# Mutational analysis of a minibinder against SecB

The target is the preprotein translocase subunit SecB from an unclassified Balneola.

Target sequence: MEKKLSFGLDSFKVKSFRFDSTEKTIRKDRINFDIQLNIKSKKGERKCTVFFRIEAKHGKQQPISLGVIETETIYNLIGEIPYNEETDSIQLPNDLIVTFVSIGYSTTRGALLVKAQSTILADAPLPIIDPVKLWEHFKNQKSEKKSG

Starting binder sequence: MSIEEIQAAAEADEDTEAWRDEDGNLAVRQRPRDPIGYSASGRPLRIVQFFDADGEIVYVRLQQ

Predicted complex (target, then binder):
């Protein structure tokens, strides 16, 4: 018997976008992306929100910013939501969180390409990545390192 | 975990590198043995984690 929790997409919003023009020659193979990721869910609202802030930077030694996009992806939670009464918090399965991260990241890739049309960033899409590994690198490892 | 403890763990791991950036954040980079993805040209992407003084992650870099 599979889990009874499922989801739907409620909304996606570009909260902000900025492109930084430069006199420097920009090489696409020197563009790296700095990612901030936050996930929030509220008791009683049956929603999960994934925030991304992604900054494109050029260069290795003294990177310069090429621009920033901030996005918000909101999901409706459908079915039985695991709830921890001791912490007064919603406990979402890790594989669901990874799915939300993956969808939010991919939607942000598309949004950035549209927002950055006619710029060099239109030629440097967010790369395809393993969302499990992305999420793993954002989780604070305090308990994992303590073996606790 | 303190950033000193995070740095010590990273330095003990053959698969990671650790250093401090100009802002004082601890940067921890995985060696490209198990890449998170690939660039448009097919090069493996590496992850660099950046931790603040409290040991909290500030951001992650996808580095070509």
């Amino acid at each position: 018997m599979e889990k009874k929790l499922s989801f739907g997409l409620d909304s996606f919003k570009v909260k902000s976008f900025r492109f930084d023009s430069t006199e420097k020659t920009i090489r696409k193979d020197r563009i790296n992306f700095d990612i901030q990721l936050n996930i929030k869910s509220k008791k009683g609202e049956r929603k999960c929100t994934v925030f991304f802030r992604i900054e494109a930077k050029h260069g290795k030694q003294q990177p310069i910013s090429l621009g920033v996009i901030e996005t918000e992806t909101i999901y409706n939670l459908i079915g039985e939501i695991p709830y921890n009464e001791e912490t007064d918090s919603i406990q979402l399965p890790n594989d669901l969180i990874v799915t939300f991260v993956s969808i939010g990241y991919s939607t942000t890739r598309g949004a950035l390409l549209v927002k950055a049309q006619s710029t060099i960033l239109a030629d440097a899409p967010l790369p395809i990545i393993d969302p499990v590994k992305l999420w793993e690198h954002f989780k604070n490892q305090k308990s994992e390192k303590k073996s606790g | 975990m303190s950033i000193e403890e995070i740095q010590a763990a990273a330095e003990a791991d053959e698969d990671t590198e650790a250093w401090r950036d100009e802002d004082g954040n601890l940067a921890v980079r995985q060696r490209p043995r198990d890449p998170i993805g690939y660039s448009a040209s097919g090069r493996p992407l590496r992850i660099v984690q950046f931790f603040d003084a409290d040991g909290e992650i500030v951001y992650v870099r996808l580095q070509q």

All structures and changes in binding described here are computational predictions, and none has been checked by experiment.

## The binder's loops and chain ends

The first candidate carries Ile36Val/Gly55Glu. Binder Ile36 lies in a loop, resting against target Ile129, Lys133 and Leu134 and sharing a backbone hydrogen bond with Asp130, while loop residue Gly55 only grazes target Asn140. The candidate scores far below its parent, the best design so far, which here is the starting sequence. Val36 keeps the hydrogen bond but no longer reaches target Leu134, Glu55 finds no lasting partner, and binder Leu62 loses touch with target Ile129. Weaker hydrophobic packing is a plausible cause, but so is loop strain from replacing a flexible glycine.

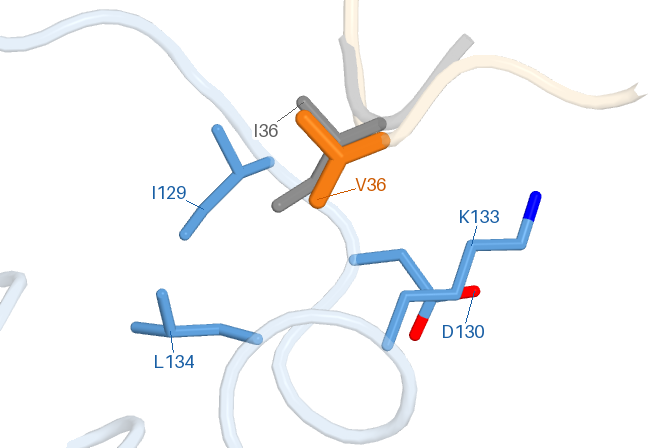
Ile36Val with target Ile129, Asp130, Lys133 and Leu134; close-ups show the old side chain in gray, the new one in orange and target residues in blue. In every panel, a dashed line is a polar contact in that particular model; the discussion ignores those that don't recur across predictions.

Met1Asp/Pro35Glu alters the binder's first residue, which brushes target Lys142, and a loop proline whose backbone hydrogen-bonds to target Lys133. The pair is predicted to be neutral. Asp1 makes no steady contact, and Glu35 preserves the backbone bond, which evidently does not require proline. The salt bridge from binder Asp34 to target Lys133 disappears, suggesting that it is dispensable in this setting.

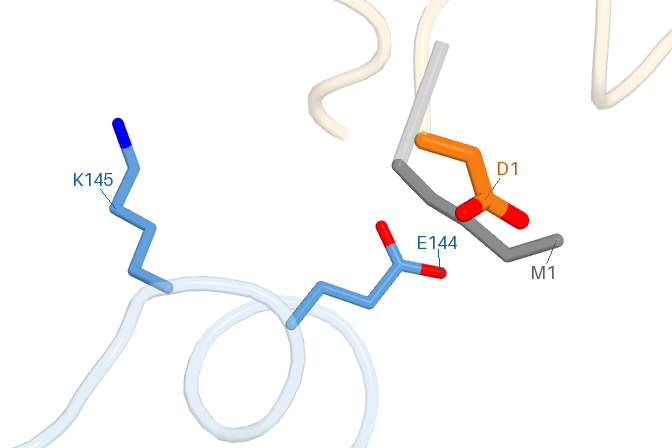
Met1Asp with target Glu144 and Lys145.

In Glu22Val/Gln64Asn, the first mutation replaces a loop residue that skims target Gln62. The second shortens the binder's terminal glutamine, which lies against target Asp29 and hydrogen-bonds to the backbones of Lys28 and Ile31 and, through its own backbone, to Asn32. The candidate scores level with the parent. Val22 has no regular partner, while Asn64 retains everything except the bond to target Lys28. The shorter amide appears to serve about as well.

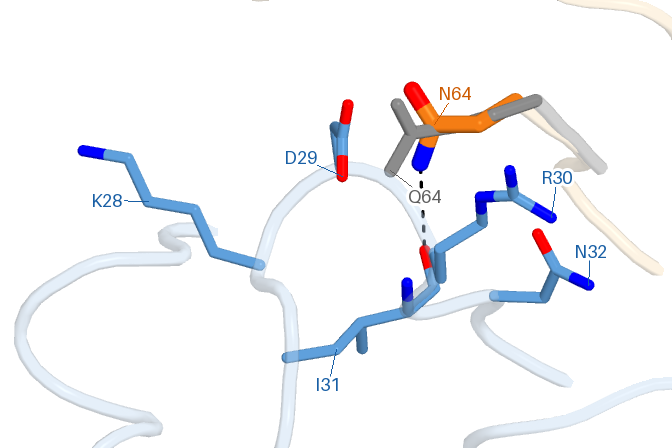
Gln64Asn with target Lys28, Asp29, Arg30, Ile31 and Asn32.

Glu22Ala then changes the glutamate near target Gln62 on its own. Predicted binding is essentially unchanged. Like valine, alanine makes no persistent contact, so the original glancing interaction probably contributes little.

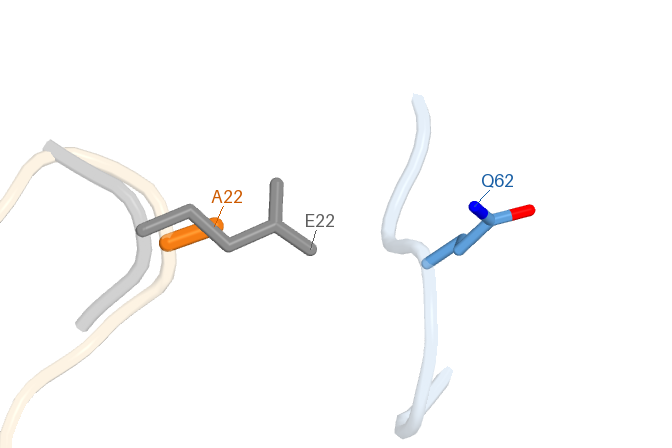
Glu22Ala with target Gln62.

## The paired strands and the target helix

Asp34Gln/Leu62Gln removes the loop aspartate that forms a salt bridge with target Lys133, along with a leucine in the binder's fourth strand. That leucine pairs its backbone with target Phe33 and nestles among Ile35, Pro127 and Ile129. The mutations are predicted to impair binding severely. Gln34 only grazes target Lys133. Gln62 keeps the backbone bond and gains a hydrogen bond to target Tyr105, but loses Pro127, and a new salt bridge from binder Arg43 to target Asp29 does not make up the difference. Since the Lys133 bridge was lost earlier without penalty, suspicion falls on the polar amide in a hydrophobic site, although this pair cannot separate the effects.

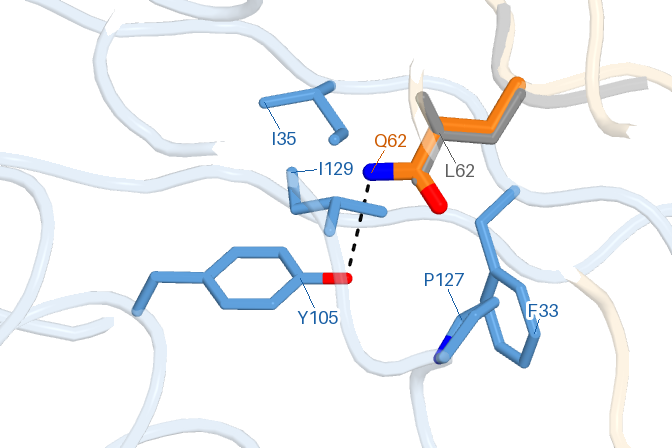
Leu62Gln with target Phe33, Ile35, Tyr105, Pro127 and Ile129.

Ile47Val trims a methyl group from a residue in the binder's third strand that leans on His137 in a target helix. This candidate scores above the parent and takes its place. Val47 still meets target His137, while binder Gln49 no longer packs against that ring. The contacts do not explain the gain; the smaller side chain may simply fit the helix more comfortably while remaining well suited to a strand.

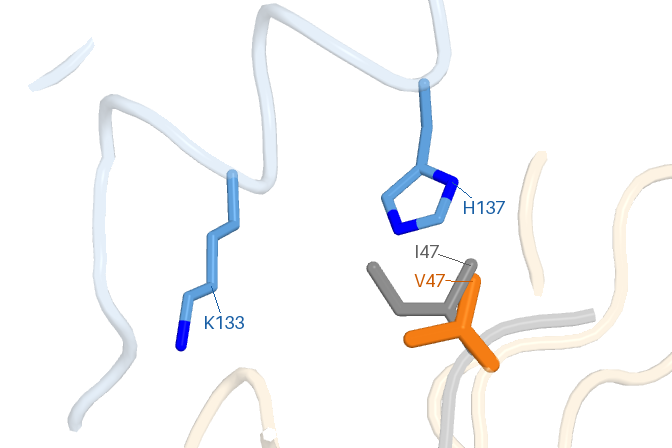
Ile47Val with target Lys133 and His137.

On this new parent, Glu56Tyr/Gln64Glu changes a loop residue with no steady target contact and the terminal glutamine that engages target Lys28, Asp29, Ile31 and Asn32. By the model, the candidate is about as likely to bind as its parent. Tyr56 settles against target Gln141 and Lys142, and binder Gln49 and Val60 pack against target His137. Glu64, however, loses its partners, perhaps because a carboxylate cannot donate hydrogen bonds and is repelled by target Asp29. Gains and losses may cancel, or neither may matter much, and Val47 remains the only mutation retained.

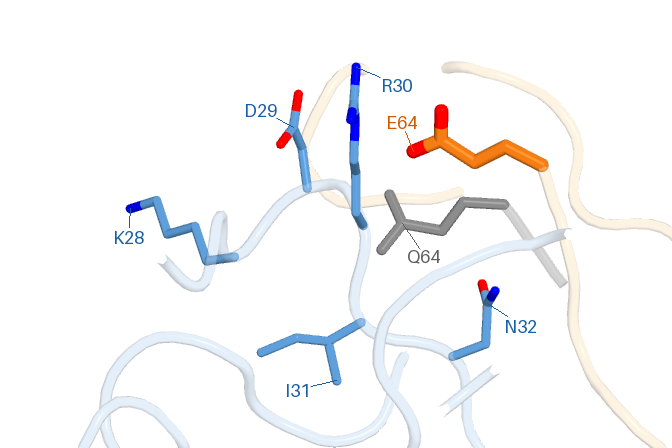
Gln64Glu with target Lys28, Asp29, Arg30, Ile31 and Asn32.

Leu62Asn revisits the leucine that pairs with target Phe33 and sits among Ile35, Pro127 and Ile129, this time with no accompanying mutation. It is predicted to be strongly deleterious. The model cannot place the binder reliably, so no new contacts can be assigned. Asparagine is close to leucine in shape, but burying its amide costs hydrogen bonds to water. Together with the glutamine candidate, this implies that the site needs a nonpolar side chain.

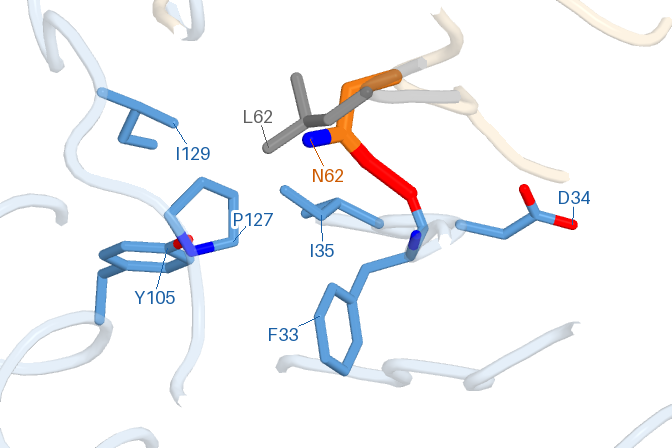
Leu62Asn with target Phe33, Asp34, Ile35, Tyr105, Pro127 and Ile129.

Met1Arg puts a positive charge at the binder's amino terminus, where methionine has no stable partner in this parent. The score stays about the same. Arg1 brushes target Gln141 and Glu144, and binder Gln49 gains a hydrogen bond to target His137. Fleeting contacts from an exposed chain end probably offer too little to matter.

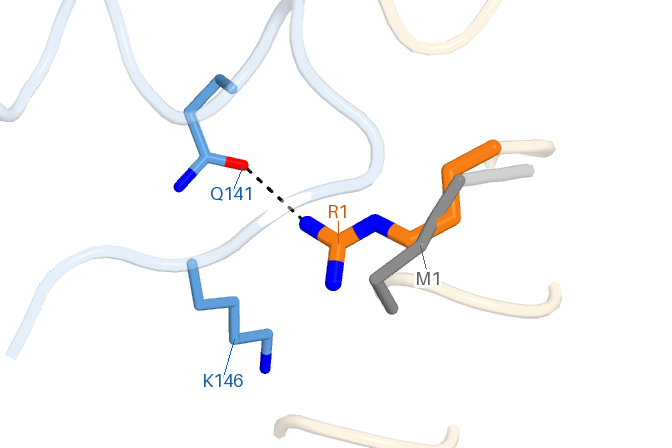
Met1Arg with target Gln141 and Lys146.

## The binder's fourth strand and nearby loops

Tyr38Trp/Val60Pro combines a mutation in a loop, where tyrosine lightly touches target Pro127 and Ile128, with one in the fourth strand. There Val60 forms a backbone hydrogen bond with target Ile35 and rests against Phe138. The candidate is much less likely to bind, by the model. Trp38 keeps the same faint contacts, but the binder adopts a different pose, with Pro60 against target Arg53. Proline has no backbone NH and fits poorly within a strand, so disrupted pairing is the likeliest explanation, though it is not tested alone.

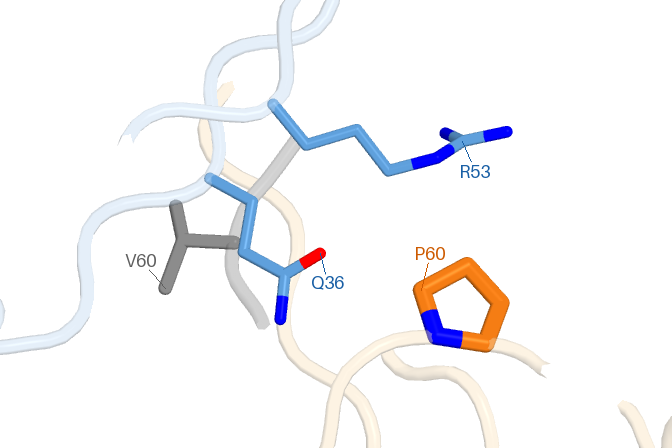
Val60Pro with target Gln36 and Arg53, the old binder overlaid on the new pose.

Ile57Val shortens the loop residue just before this strand, which lies against target Phe138. No appreciable change in binding is predicted. Val57 holds that contact and adds target Asn140, while binder Gln49 regains its packing with target His137. Either branched hydrophobic residue seems sufficient here, and the parent keeps isoleucine.

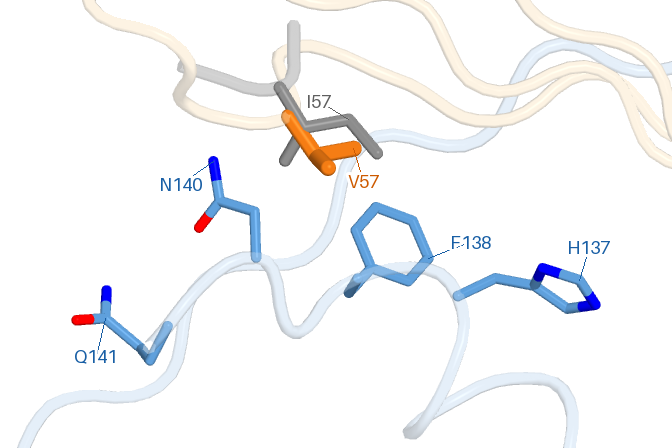
Ile57Val with target His137, Phe138, Asn140 and Gln141.

Tyr59Trp/Arg61Met changes neighbors on the opposite face of the strand from Val60. Tyr59 rests on target Asp34, while Arg61 lies along target Asn32 and Asp34, forming a salt bridge with the latter despite the nearby positive charge of Lys57. This candidate falls far below the parent, and the model finds no dependable binding geometry. Methionine cannot form the salt bridge, and tryptophan brings a bulky, largely nonpolar ring to a charged surface. Either could be responsible.

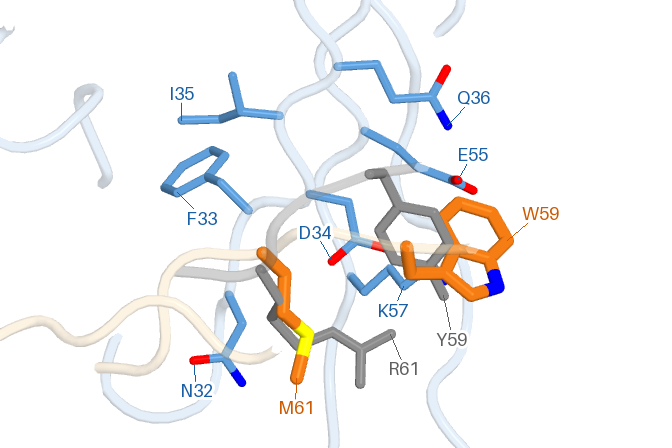
Tyr59Trp/Arg61Met with target Asn32, Phe33, Asp34, Ile35, Gln36, Glu55 and Lys57.

Tyr38His returns to the loop tyrosine at the fringe of target Pro127 and Ile128. The mutation is predicted to be neutral. Histidine touches the same residues just as lightly, suggesting that this position contributes little, although tolerance of a smaller ring does not establish tolerance of tryptophan.

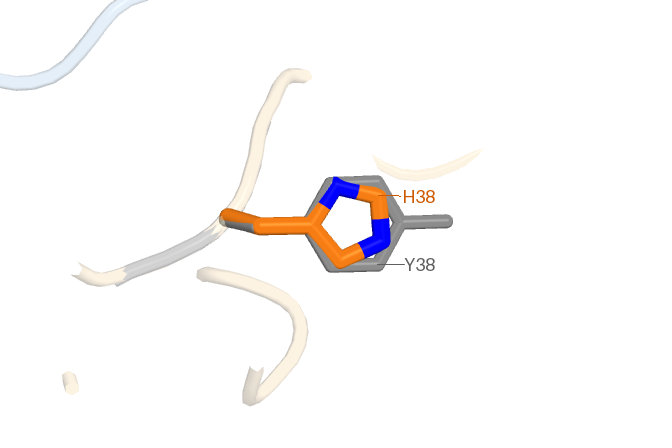
Tyr38His, with no target residue near enough to be drawn.

Val58Ala reduces a fourth-strand residue that only skims target Gln36. The candidate and its parent score alike. Ala58 retains that marginal contact, and binder Arg43 picks up a hydrogen bond to the backbone of target Asp29. The valine side chain appears to do little at the interface.

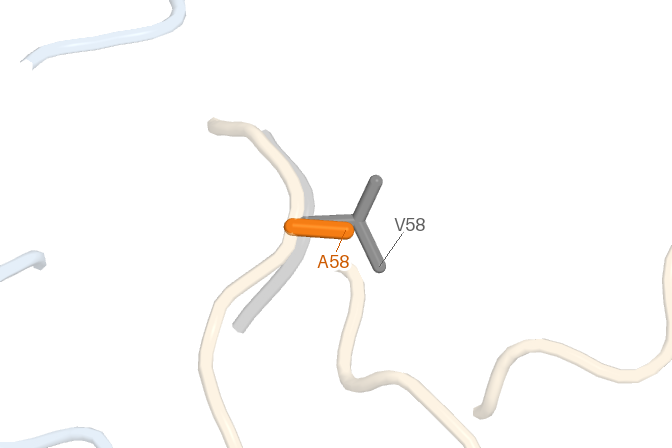
Val58Ala, with no target residue in drawing range.

Ile57Val/Tyr59Lys again shortens the residue against target Phe138 and also replaces the tyrosine over target Asp34. The combination is predicted to improve binding and becomes the parent. Val57 stays against target Phe138, and binder Val60 adds contact with target His137. Lys59 lies along target Asp34 and Gln36 and forms a salt bridge with Asp34, although it also approaches the like-charged Lys57. Because Ile57Val alone was neutral on the same parent, the lysine probably supplies the gain, joining Arg61 in complementing the target's carboxylate.

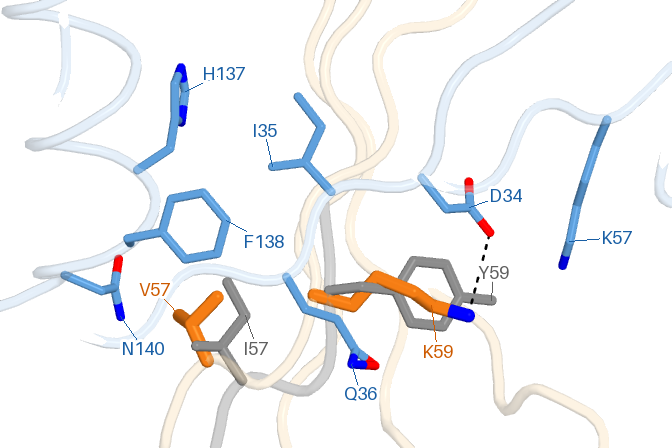
Ile57Val/Tyr59Lys with target Asp34, Ile35, Gln36, Lys57, His137, Phe138 and Asn140.

## Binder position 56 and the amino terminus

Glu56Asn removes a charge from a loop position that has no consistent target partner. Predicted binding is comparable to that of the parent. Asn56 just reaches target Asn140, apparently too lightly to make a difference, and the mutation is not retained.

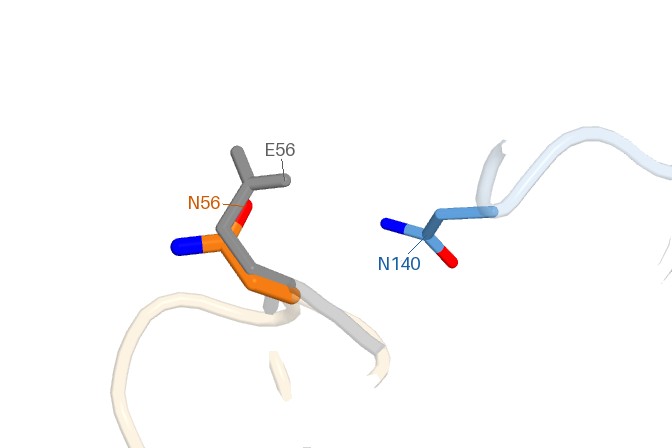
Glu56Asn with target Asn140.

Met1Arg is then applied to this parent, whose methionine again lacks a steady contact. Once more the mutation is predicted to be neutral. The arginine finds no lasting partner either, consistent with an amino terminus that lies outside the interface.

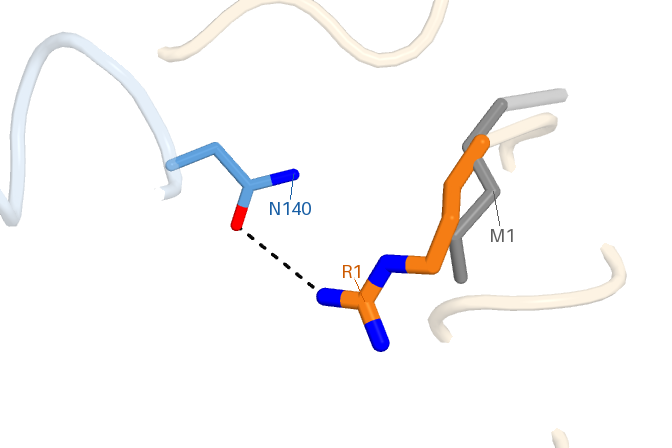
Met1Arg with target Asn140.

## What the target asks of a binder

The best design carries Ile47Val/Ile57Val/Tyr59Lys. It scores above the starting design, and its interface is predicted with confidence.

Final binder sequence: MSIEEIQAAAEADEDTEAWRDEDGNLAVRQRPRDPIGYSASGRPLRVVQFFDADGEVVKVRLQQ

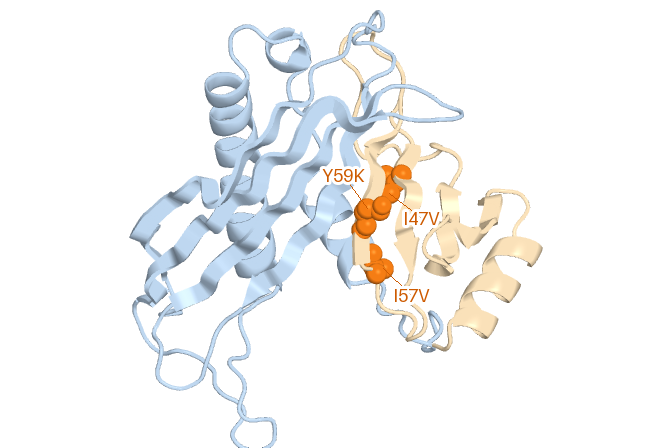
The final complex, with the target in pale blue, the binder in pale orange and side chains that differ from the start as orange spheres.

The predictions favor a binder whose fourth strand pairs with the target's, through backbone hydrogen bonds from binder Val60 to target Ile35 and from binder Leu62 to target Phe33. One face of this strand should be hydrophobic, with leucine at position 62 against target Ile35, Pro127 and Ile129, and valine at 60 against target His137 and Phe138. The other face is best positively charged, with binder Lys59 and Arg61 both engaging target Asp34.

Around the strand, branched nonpolar side chains are favored: valine over isoleucine at binder position 47 beside target His137, and either at 57 beside target Phe138. Isoleucine at 36, which reaches target Leu134, is the safer choice. Binder positions 1, 22, 38, 56 and 58 tolerate some variation with little predicted effect.

The clearest thing to avoid is a polar amide at binder position 62. On the weaker evidence of paired mutations, the predictions also disfavor proline at 60, shortening Ile36 while replacing Gly55, and large uncharged side chains at 59 and 61 that leave target Asp34 without a positive partner.